The target is a DUF3194 domain-containing protein, and the sequence used here may represent a single domain of it. The site is a largely helical surface with a short loop at one edge, where small and hydrophobic side chains lie among charged ones, many of them acidic.

Target sequence: MSTSDSTDEQADEPTDEEVVQTAAEAAEGLIFSRYKQSDVRDMDVTVSFEDGVLEVDVYLNAPEQDDGADPDEVADEAARTAREAVDDLFGE

The binder is a nanobody (VHH) of 123 residues, with this starting sequence: EVQLVESGGGLVQPGGSLRLSCAASGFLFDYVVMSWVRQAPGKGLEWVATISADGKFTDYVDSVQGRFTISRDNAKKSLYLQMNSLRAEDTAVYYCARYSPNLLNEDELELKRGQGTLVTVSS

All structures and binding outcomes described here are computed, not measured. Residues are numbered sequentially along each chain, without an antibody numbering scheme. Each step mutates the working design, the highest-ranked variant so far, and is compared with it.

In the starting model, the binder's CDR1 lies against target Glu25, Ala26 and the helical face running from Thr81 to Leu89, and also reaches Phe32. CDR2 covers the target stretch from Gly29 to Lys36, while CDR3 forms a salt bridge with target Glu25.

Step 1 is Ser52Arg in CDR2, where the serine only grazes target Phe32 and Ser33. The variant ranks far lower, and the starting sequence remains the working design. No reliable binding pose emerges, possibly because a long, charged side chain cannot fit so close to the target helix.

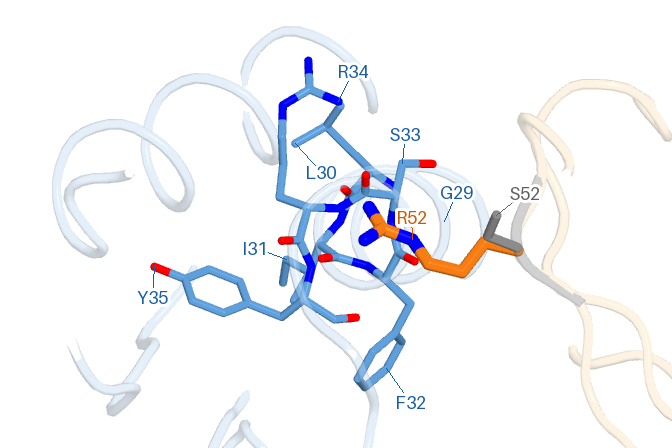
Ser52Arg laid onto the earlier design's pose, with the old side chain in gray, the new one in orange and target residues Gly29 to Tyr35 in blue. Each close-up shows one of several predicted models, with close polar atoms joined by dashes; the text goes by what most predictions agree on, which may be fewer bonds.

Step 2, Ser52Thr, replaces the same serine beside target Phe32 and Ser33. The predicted loss is large, and the binder again cannot be placed with confidence. Threonine keeps the hydroxyl and adds only a methyl group, which suggests that the position has very little spare room or tolerates branching poorly.

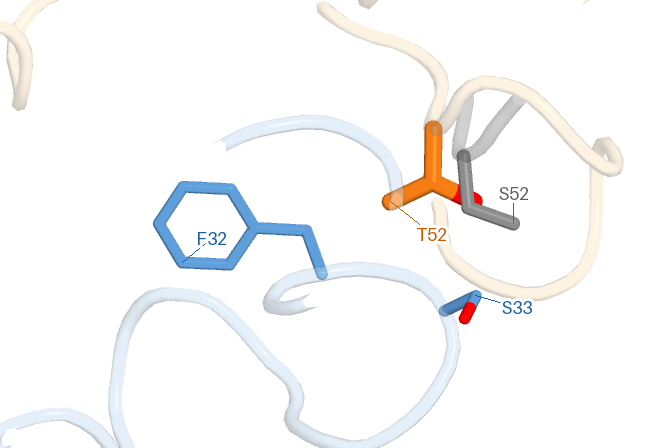
Ser52Thr beside target Phe32 and Ser33.

Step 3 introduces Tyr31Phe in CDR1. The tyrosine rests on target Ala26, Thr81 and Ala85 and forms a hydrogen bond with Asp88. The mutation is predicted to weaken binding greatly, leaving no dependable pose. Since phenylalanine retains the ring and lacks only the hydroxyl, the bond to target Asp88 is probably an important anchor.

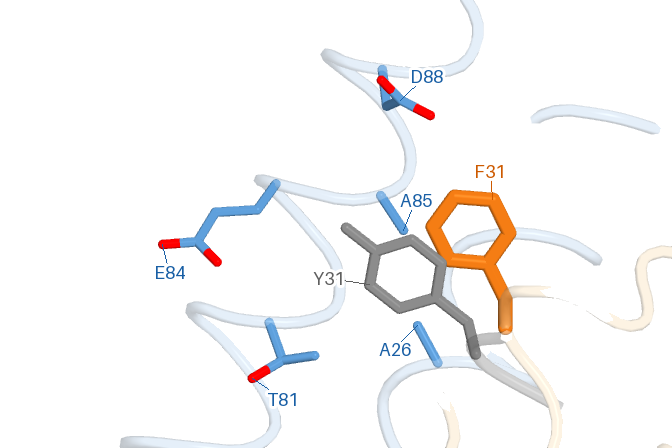
Tyr31Phe with target Ala26, Thr81, Ala85 and Asp88.

In step 4, Phe57Ile replaces a CDR2 ring that lies against target Ser33, Arg34 and Lys36. The modelled interface improves, and this variant becomes the working design. In this model the isoleucine packs only against target Ser33. A compact hydrophobic side chain may sit more comfortably where the helix gives way to the loop, although the contacts alone do not explain the gain.

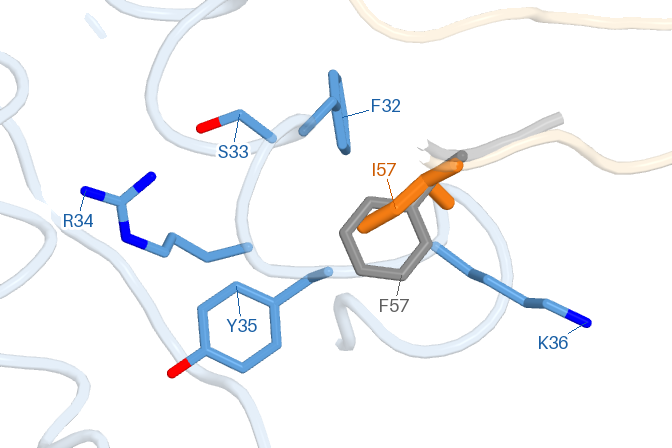
Phe57Ile alongside target residues Phe32 to Lys36.

Step 5 is Leu111Arg, at a CDR3 position with no persistent target contact. The ranking is essentially unchanged, so the working design keeps its leucine. The arginine finds no lasting partner either, consistent with a position outside the interface.

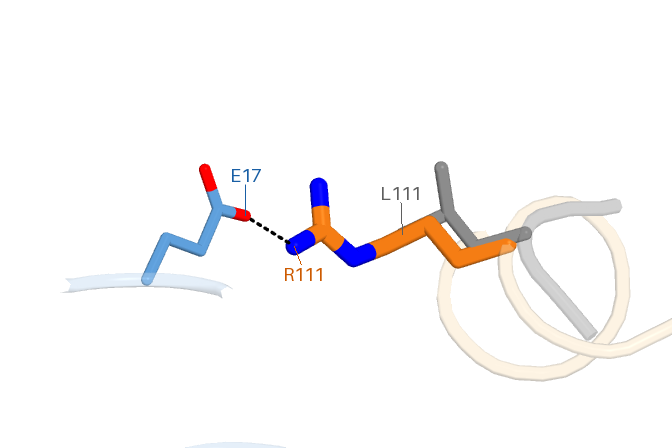
Leu111Arg with target Glu17.

Step 6, Glu106Pro, alters another CDR3 residue that makes no stable contact with the target. The variant ranks lower and is set aside. The proline also stays clear of the target, but contacts shift elsewhere: binder Ser52 settles against target Ser33, and binder Tyr99 gains a hydrogen bond to target Gln37. Meanwhile, the working design's salt bridge between binder Lys112 and target Glu25 disappears. Proline restricts the backbone and may reshape CDR3 at the expense of that charge pair.

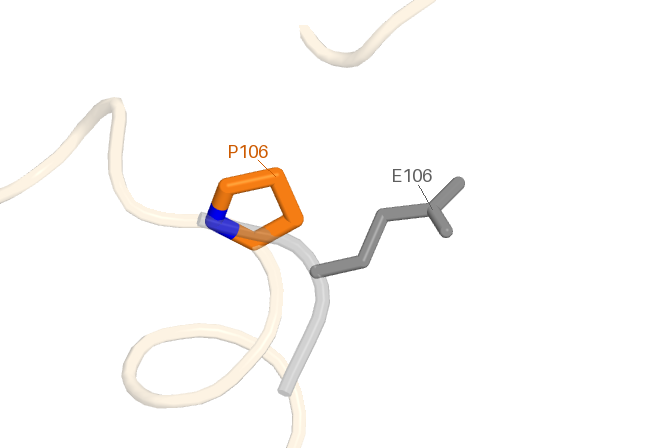
Glu106Pro, with no target residue near enough to be drawn.

Step 7 applies Arg98His to a CDR3 residue that forms a salt bridge with target Glu25. A large predicted loss follows. The histidine touches Glu25 and forms a hydrogen bond with it, and binder Ser100 gains a hydrogen bond to target Glu28. Histidine is shorter than arginine and mostly uncharged at neutral pH, and these polar contacts apparently cannot replace the ion pair.

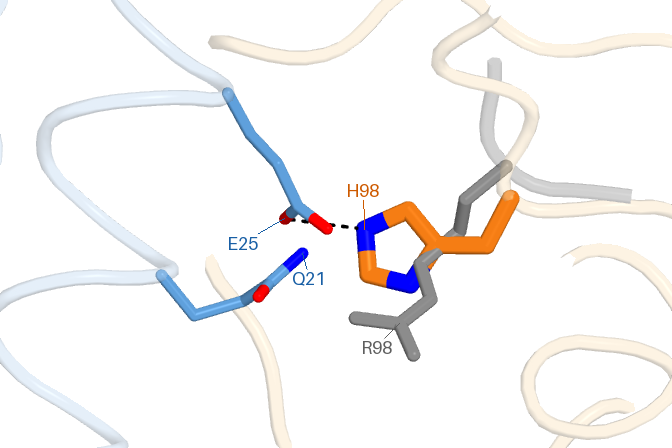
Arg98His near target Gln21 and Glu25.

Step 8 is Val32Ser in CDR1, where the valine leans against target Glu25. The modelled interface deteriorates sharply. Serine scarcely reaches the glutamate, and the salt bridge from binder Lys112 to the same residue is lost. The valine's nonpolar bulk may help hold Glu25 in position for its charged partners.

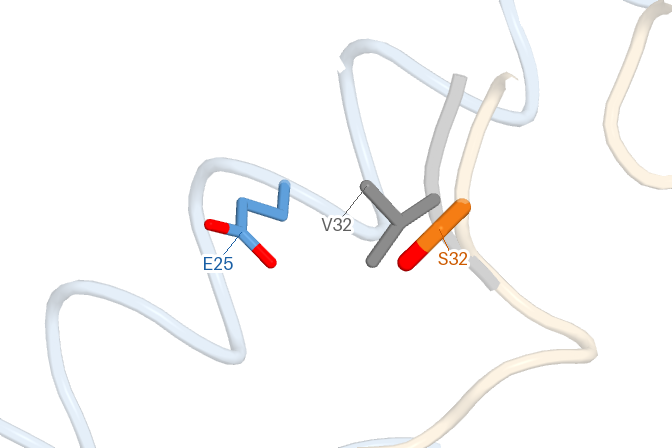
Val32Ser next to target Glu25.

Step 9, Arg98Asn, returns to the arginine paired with target Glu25. This variant ranks far below the working design. Asparagine offers a hydrogen bond in place of the salt bridge, and binder Lys112 loses its own bridge to Glu25 as well. Taken with the histidine result, this suggests that position 98 needs positive charge and reach, and that hydrogen bonding alone is insufficient.

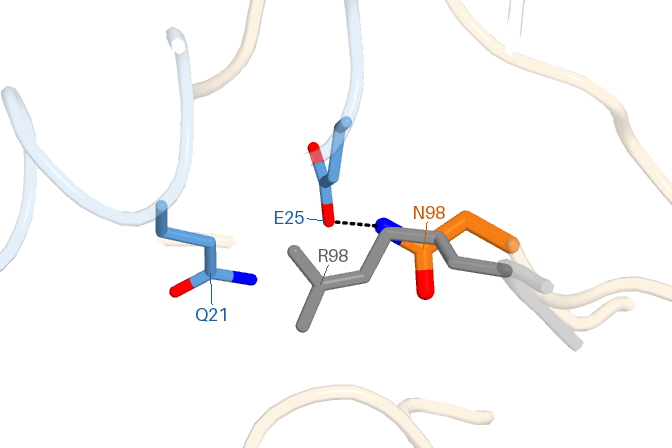
Arg98Asn near target Gln21 and Glu25.

In step 10, Ser52Tyr puts an aromatic ring in place of the serine that brushes target Phe32 and Ser33. Binding is predicted to weaken severely, and the complex has no trustworthy pose. Arginine, threonine and tyrosine differ widely in chemistry but are all larger than serine, so crowding is the simplest shared explanation.

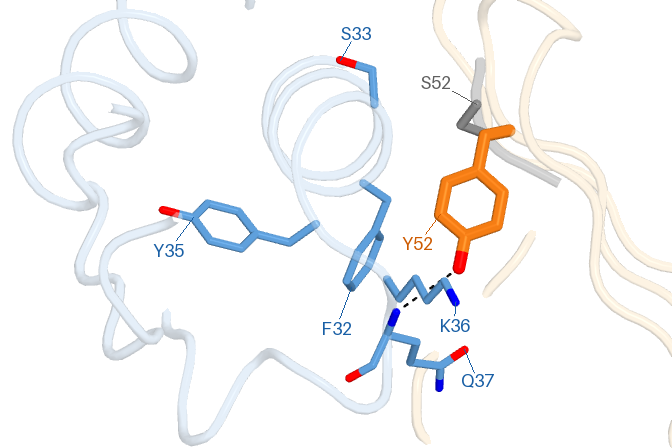
Ser52Tyr with target Phe32, Ser33, Tyr35, Lys36 and Gln37.

Step 11 is Ile57Asp, replacing the isoleucine that rests on target Ser33. The result is a large predicted loss with no well-defined pose, and isoleucine stays. Both phenylalanine and isoleucine support a modelled complex, so the position probably needs a nonpolar surface. A carboxylate would be costly to strip of water there, even with target Arg34 and Lys36 nearby.

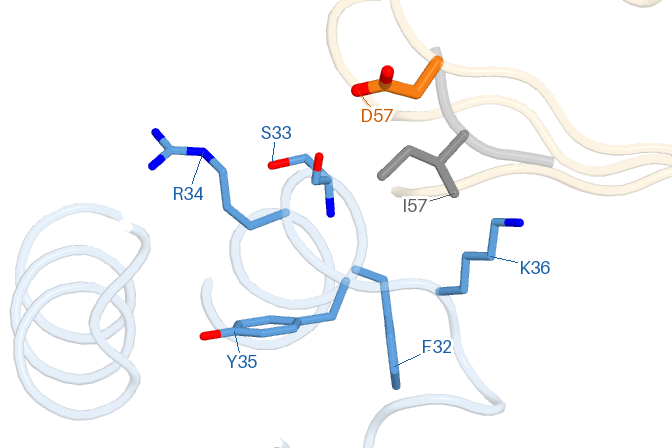
Ile57Asp alongside target residues Phe32 to Lys36.

Step 12, Tyr31Glu, exchanges the tyrosine that covers target Ala26, Thr81 and Ala85 and bonds to Asp88. The variant ranks much lower, and its position on the target is uncertain. Glutamate removes the ring and would bring a negative charge close to target Glu84 and Asp88, so lost packing and repulsion may both contribute.

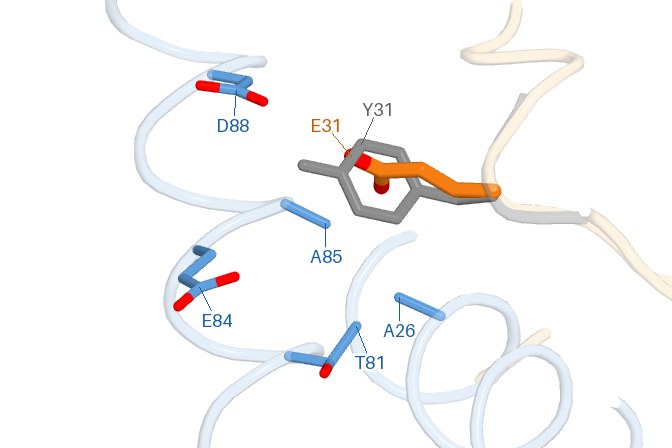
Tyr31Glu laid onto the earlier design's pose, with target Ala26, Thr81, Glu84, Ala85 and Asp88.

Step 13 combines two CDR2 mutations, Ala53Pro + Asp59Gln. The alanine makes only glancing contact with target Gly29, as does the aspartate with target Lys36. The pair is predicted to strengthen binding, and both mutations join Phe57Ile in the working design. The proline now packs against target Gly29 and the glutamine against target Gln37. Glycine leaves a shallow hollow on a helix that a proline ring could fill, and glutamine reaches farther than aspartate. Either or both may account for the gain, as neither is tested alone.

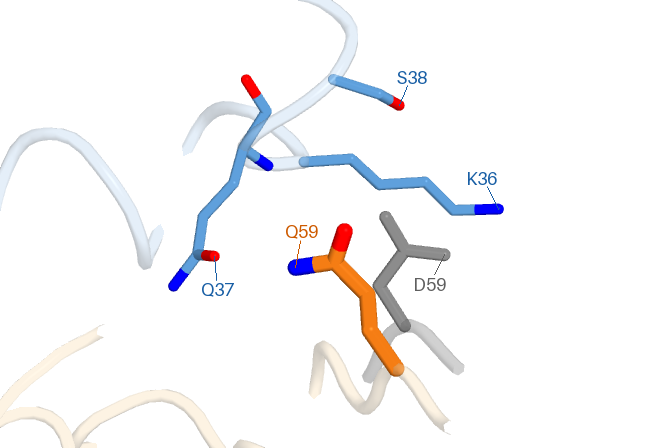
Asp59Gln with target Lys36, Gln37 and Ser38.

Step 14 is Tyr31Arg + Asn102His. The tyrosine contacts target Ala26, Thr81, Ala85 and Asp88, whereas the CDR3 asparagine has no regular target partner. The modelled interface deteriorates greatly. The arginine still touches Ala26 and Ala85 and forms a salt bridge with Asp88, but the Thr81 contact is gone and binder Leu28 no longer meets target Leu89. The histidine remains out of steady contact. A flexible charged chain may be a poor substitute for the flat ring, though a contribution from Asn102His cannot be excluded.

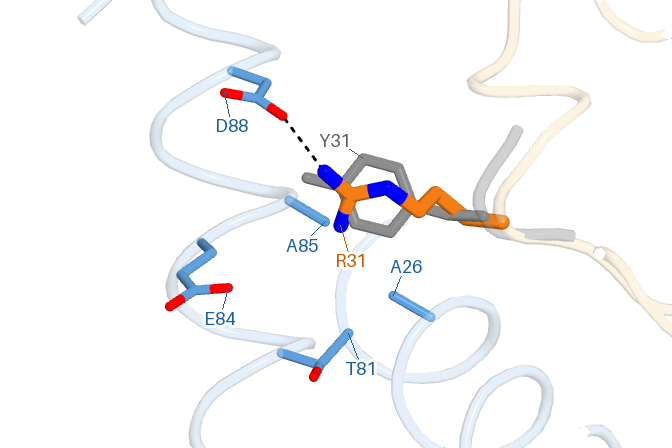
Tyr31Arg with target Ala26, Thr81, Ala85 and Asp88.

Step 15 repeats Leu111Arg on the current working design, where the leucine still lacks a stable target contact. This time the variant ranks higher, and the mutation is carried forward. The arginine makes no steady contact either, so the contacts explain neither the gain nor the difference from step 5. Added positive charge may suit this acidic target at a distance, but any benefit seems to depend on the rest of the binder.

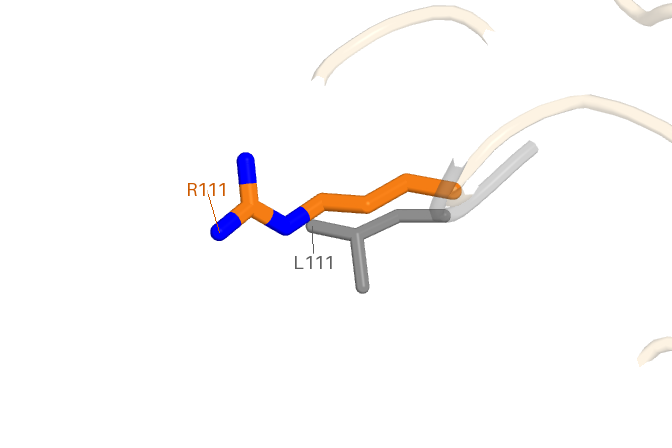
Leu111Arg, with no target residue within drawing range.

Step 16 introduces Tyr31Phe + Pro53Leu. The tyrosine lies against target Ala26, Thr81, Ala85 and Asp88, with a hydrogen bond to the last, and the proline sits on target Gly29. The predicted loss is large, and no credible pose is found. Removal of the hydroxyl could be enough to explain this, given step 3, so the effect of leucine at position 53 remains unresolved.

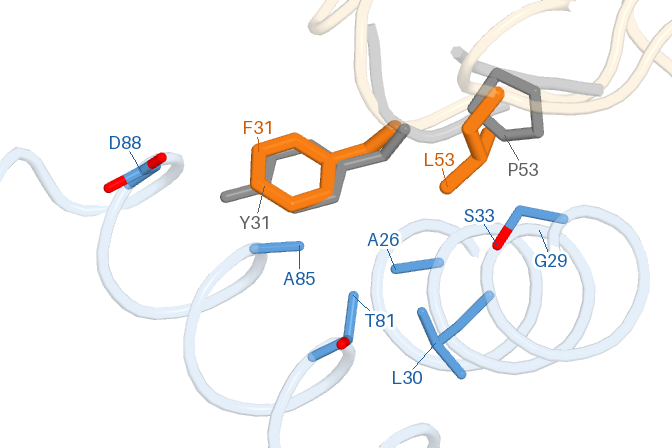
Tyr31Phe + Pro53Leu with target Ala26, Gly29, Ser33, Thr81, Ala85 and Asp88.

In step 17, Tyr31Asn replaces the same tyrosine, which spans target Ala26, Thr81 and Ala85 and bonds to Asp88. The variant ranks far lower and has no reliably modelled orientation. Asparagine can donate a hydrogen bond, but it is probably too short to reach Asp88 while also covering the small residues beneath the ring.

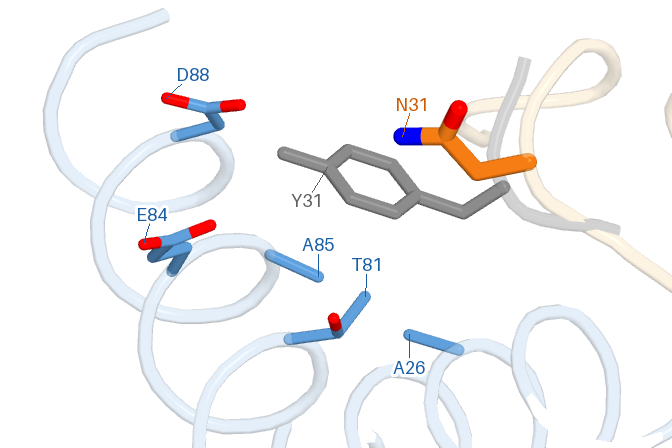
Tyr31Asn with target Ala26, Thr81, Ala85 and Asp88.

Step 18 is Leu28Trp in CDR1, where the leucine nestles against target Ala85 and Leu89. The mutation is predicted to weaken binding substantially and is not retained. Tryptophan loses both contacts and lies against target Asp88 instead. The indole appears too large for this spot, trading a well-matched hydrophobic patch for a charged neighbour.

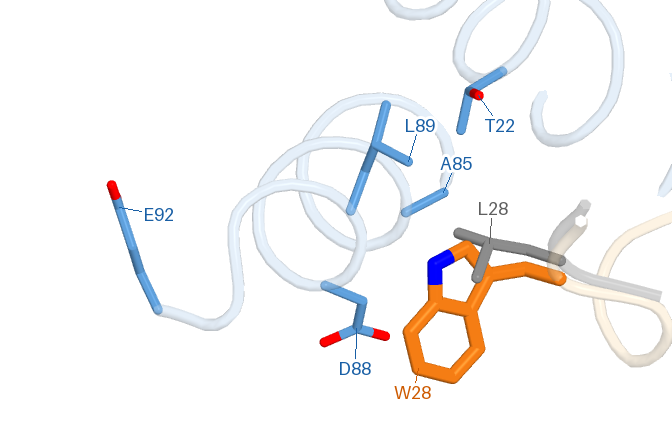
Leu28Trp with target Thr22, Ala85, Asp88, Leu89 and Glu92.

The best design overall is that of step 15, which carries Ala53Pro + Phe57Ile + Asp59Gln + Leu111Arg. It ranks far higher than the starting design, and its interface is predicted with confidence.

Final sequence: EVQLVESGGGLVQPGGSLRLSCAASGFLFDYVVMSWVRQAPGKGLEWVATISPDGKITQYVDSVQGRFTISRDNAKKSLYLQMNSLRAEDTAVYYCARYSPNLLNEDELERKRGQGTLVTVSS

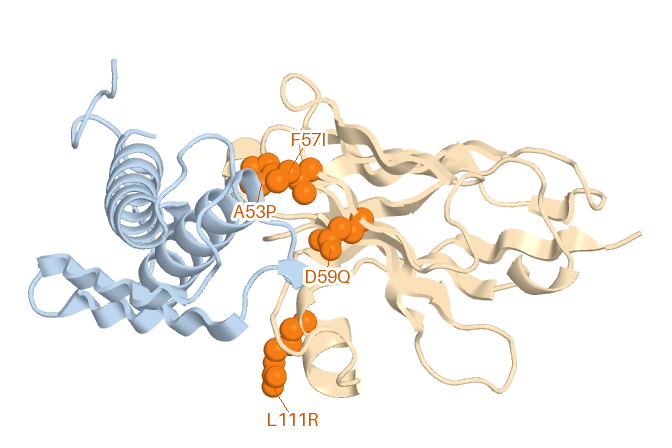
The whole final complex, with the target in pale blue, the binder in pale orange and the side chains that differ from the start as orange spheres.

The predictions favor a binder whose CDR1 covers the target's small nonpolar patch with closely fitting side chains. Binder Tyr31 supplies both a ring over target Ala26, Thr81 and Ala85 and a hydroxyl for Asp88, and every variant lacking it ranks far lower. Beside it, leucine at binder position 28 suits target Ala85 and Leu89. Target Glu25 is best served by salt bridges from binder Arg98 and Lys112, with binder Val32 packed alongside. Binder Val33 and Tyr99 both contact target Phe32 in the final model, although no mutation tests their importance.

In CDR2, the favored arrangement is a small serine at position 52 and a compact hydrophobic isoleucine at 57, which in the final model lies along target Ser33 to Lys36. Binder Pro53 and Gln59 are favored as a pair, with the proline on target Gly29 and the glutamine against target Lys36 and Gln37. Arginine at binder position 111 helps in that setting without a steady contact. The predictions argue against added bulk at binder positions 28 and 52, acidic side chains at 31 and 57, serine at 32, loss of the positive charge at 98, and proline at 106.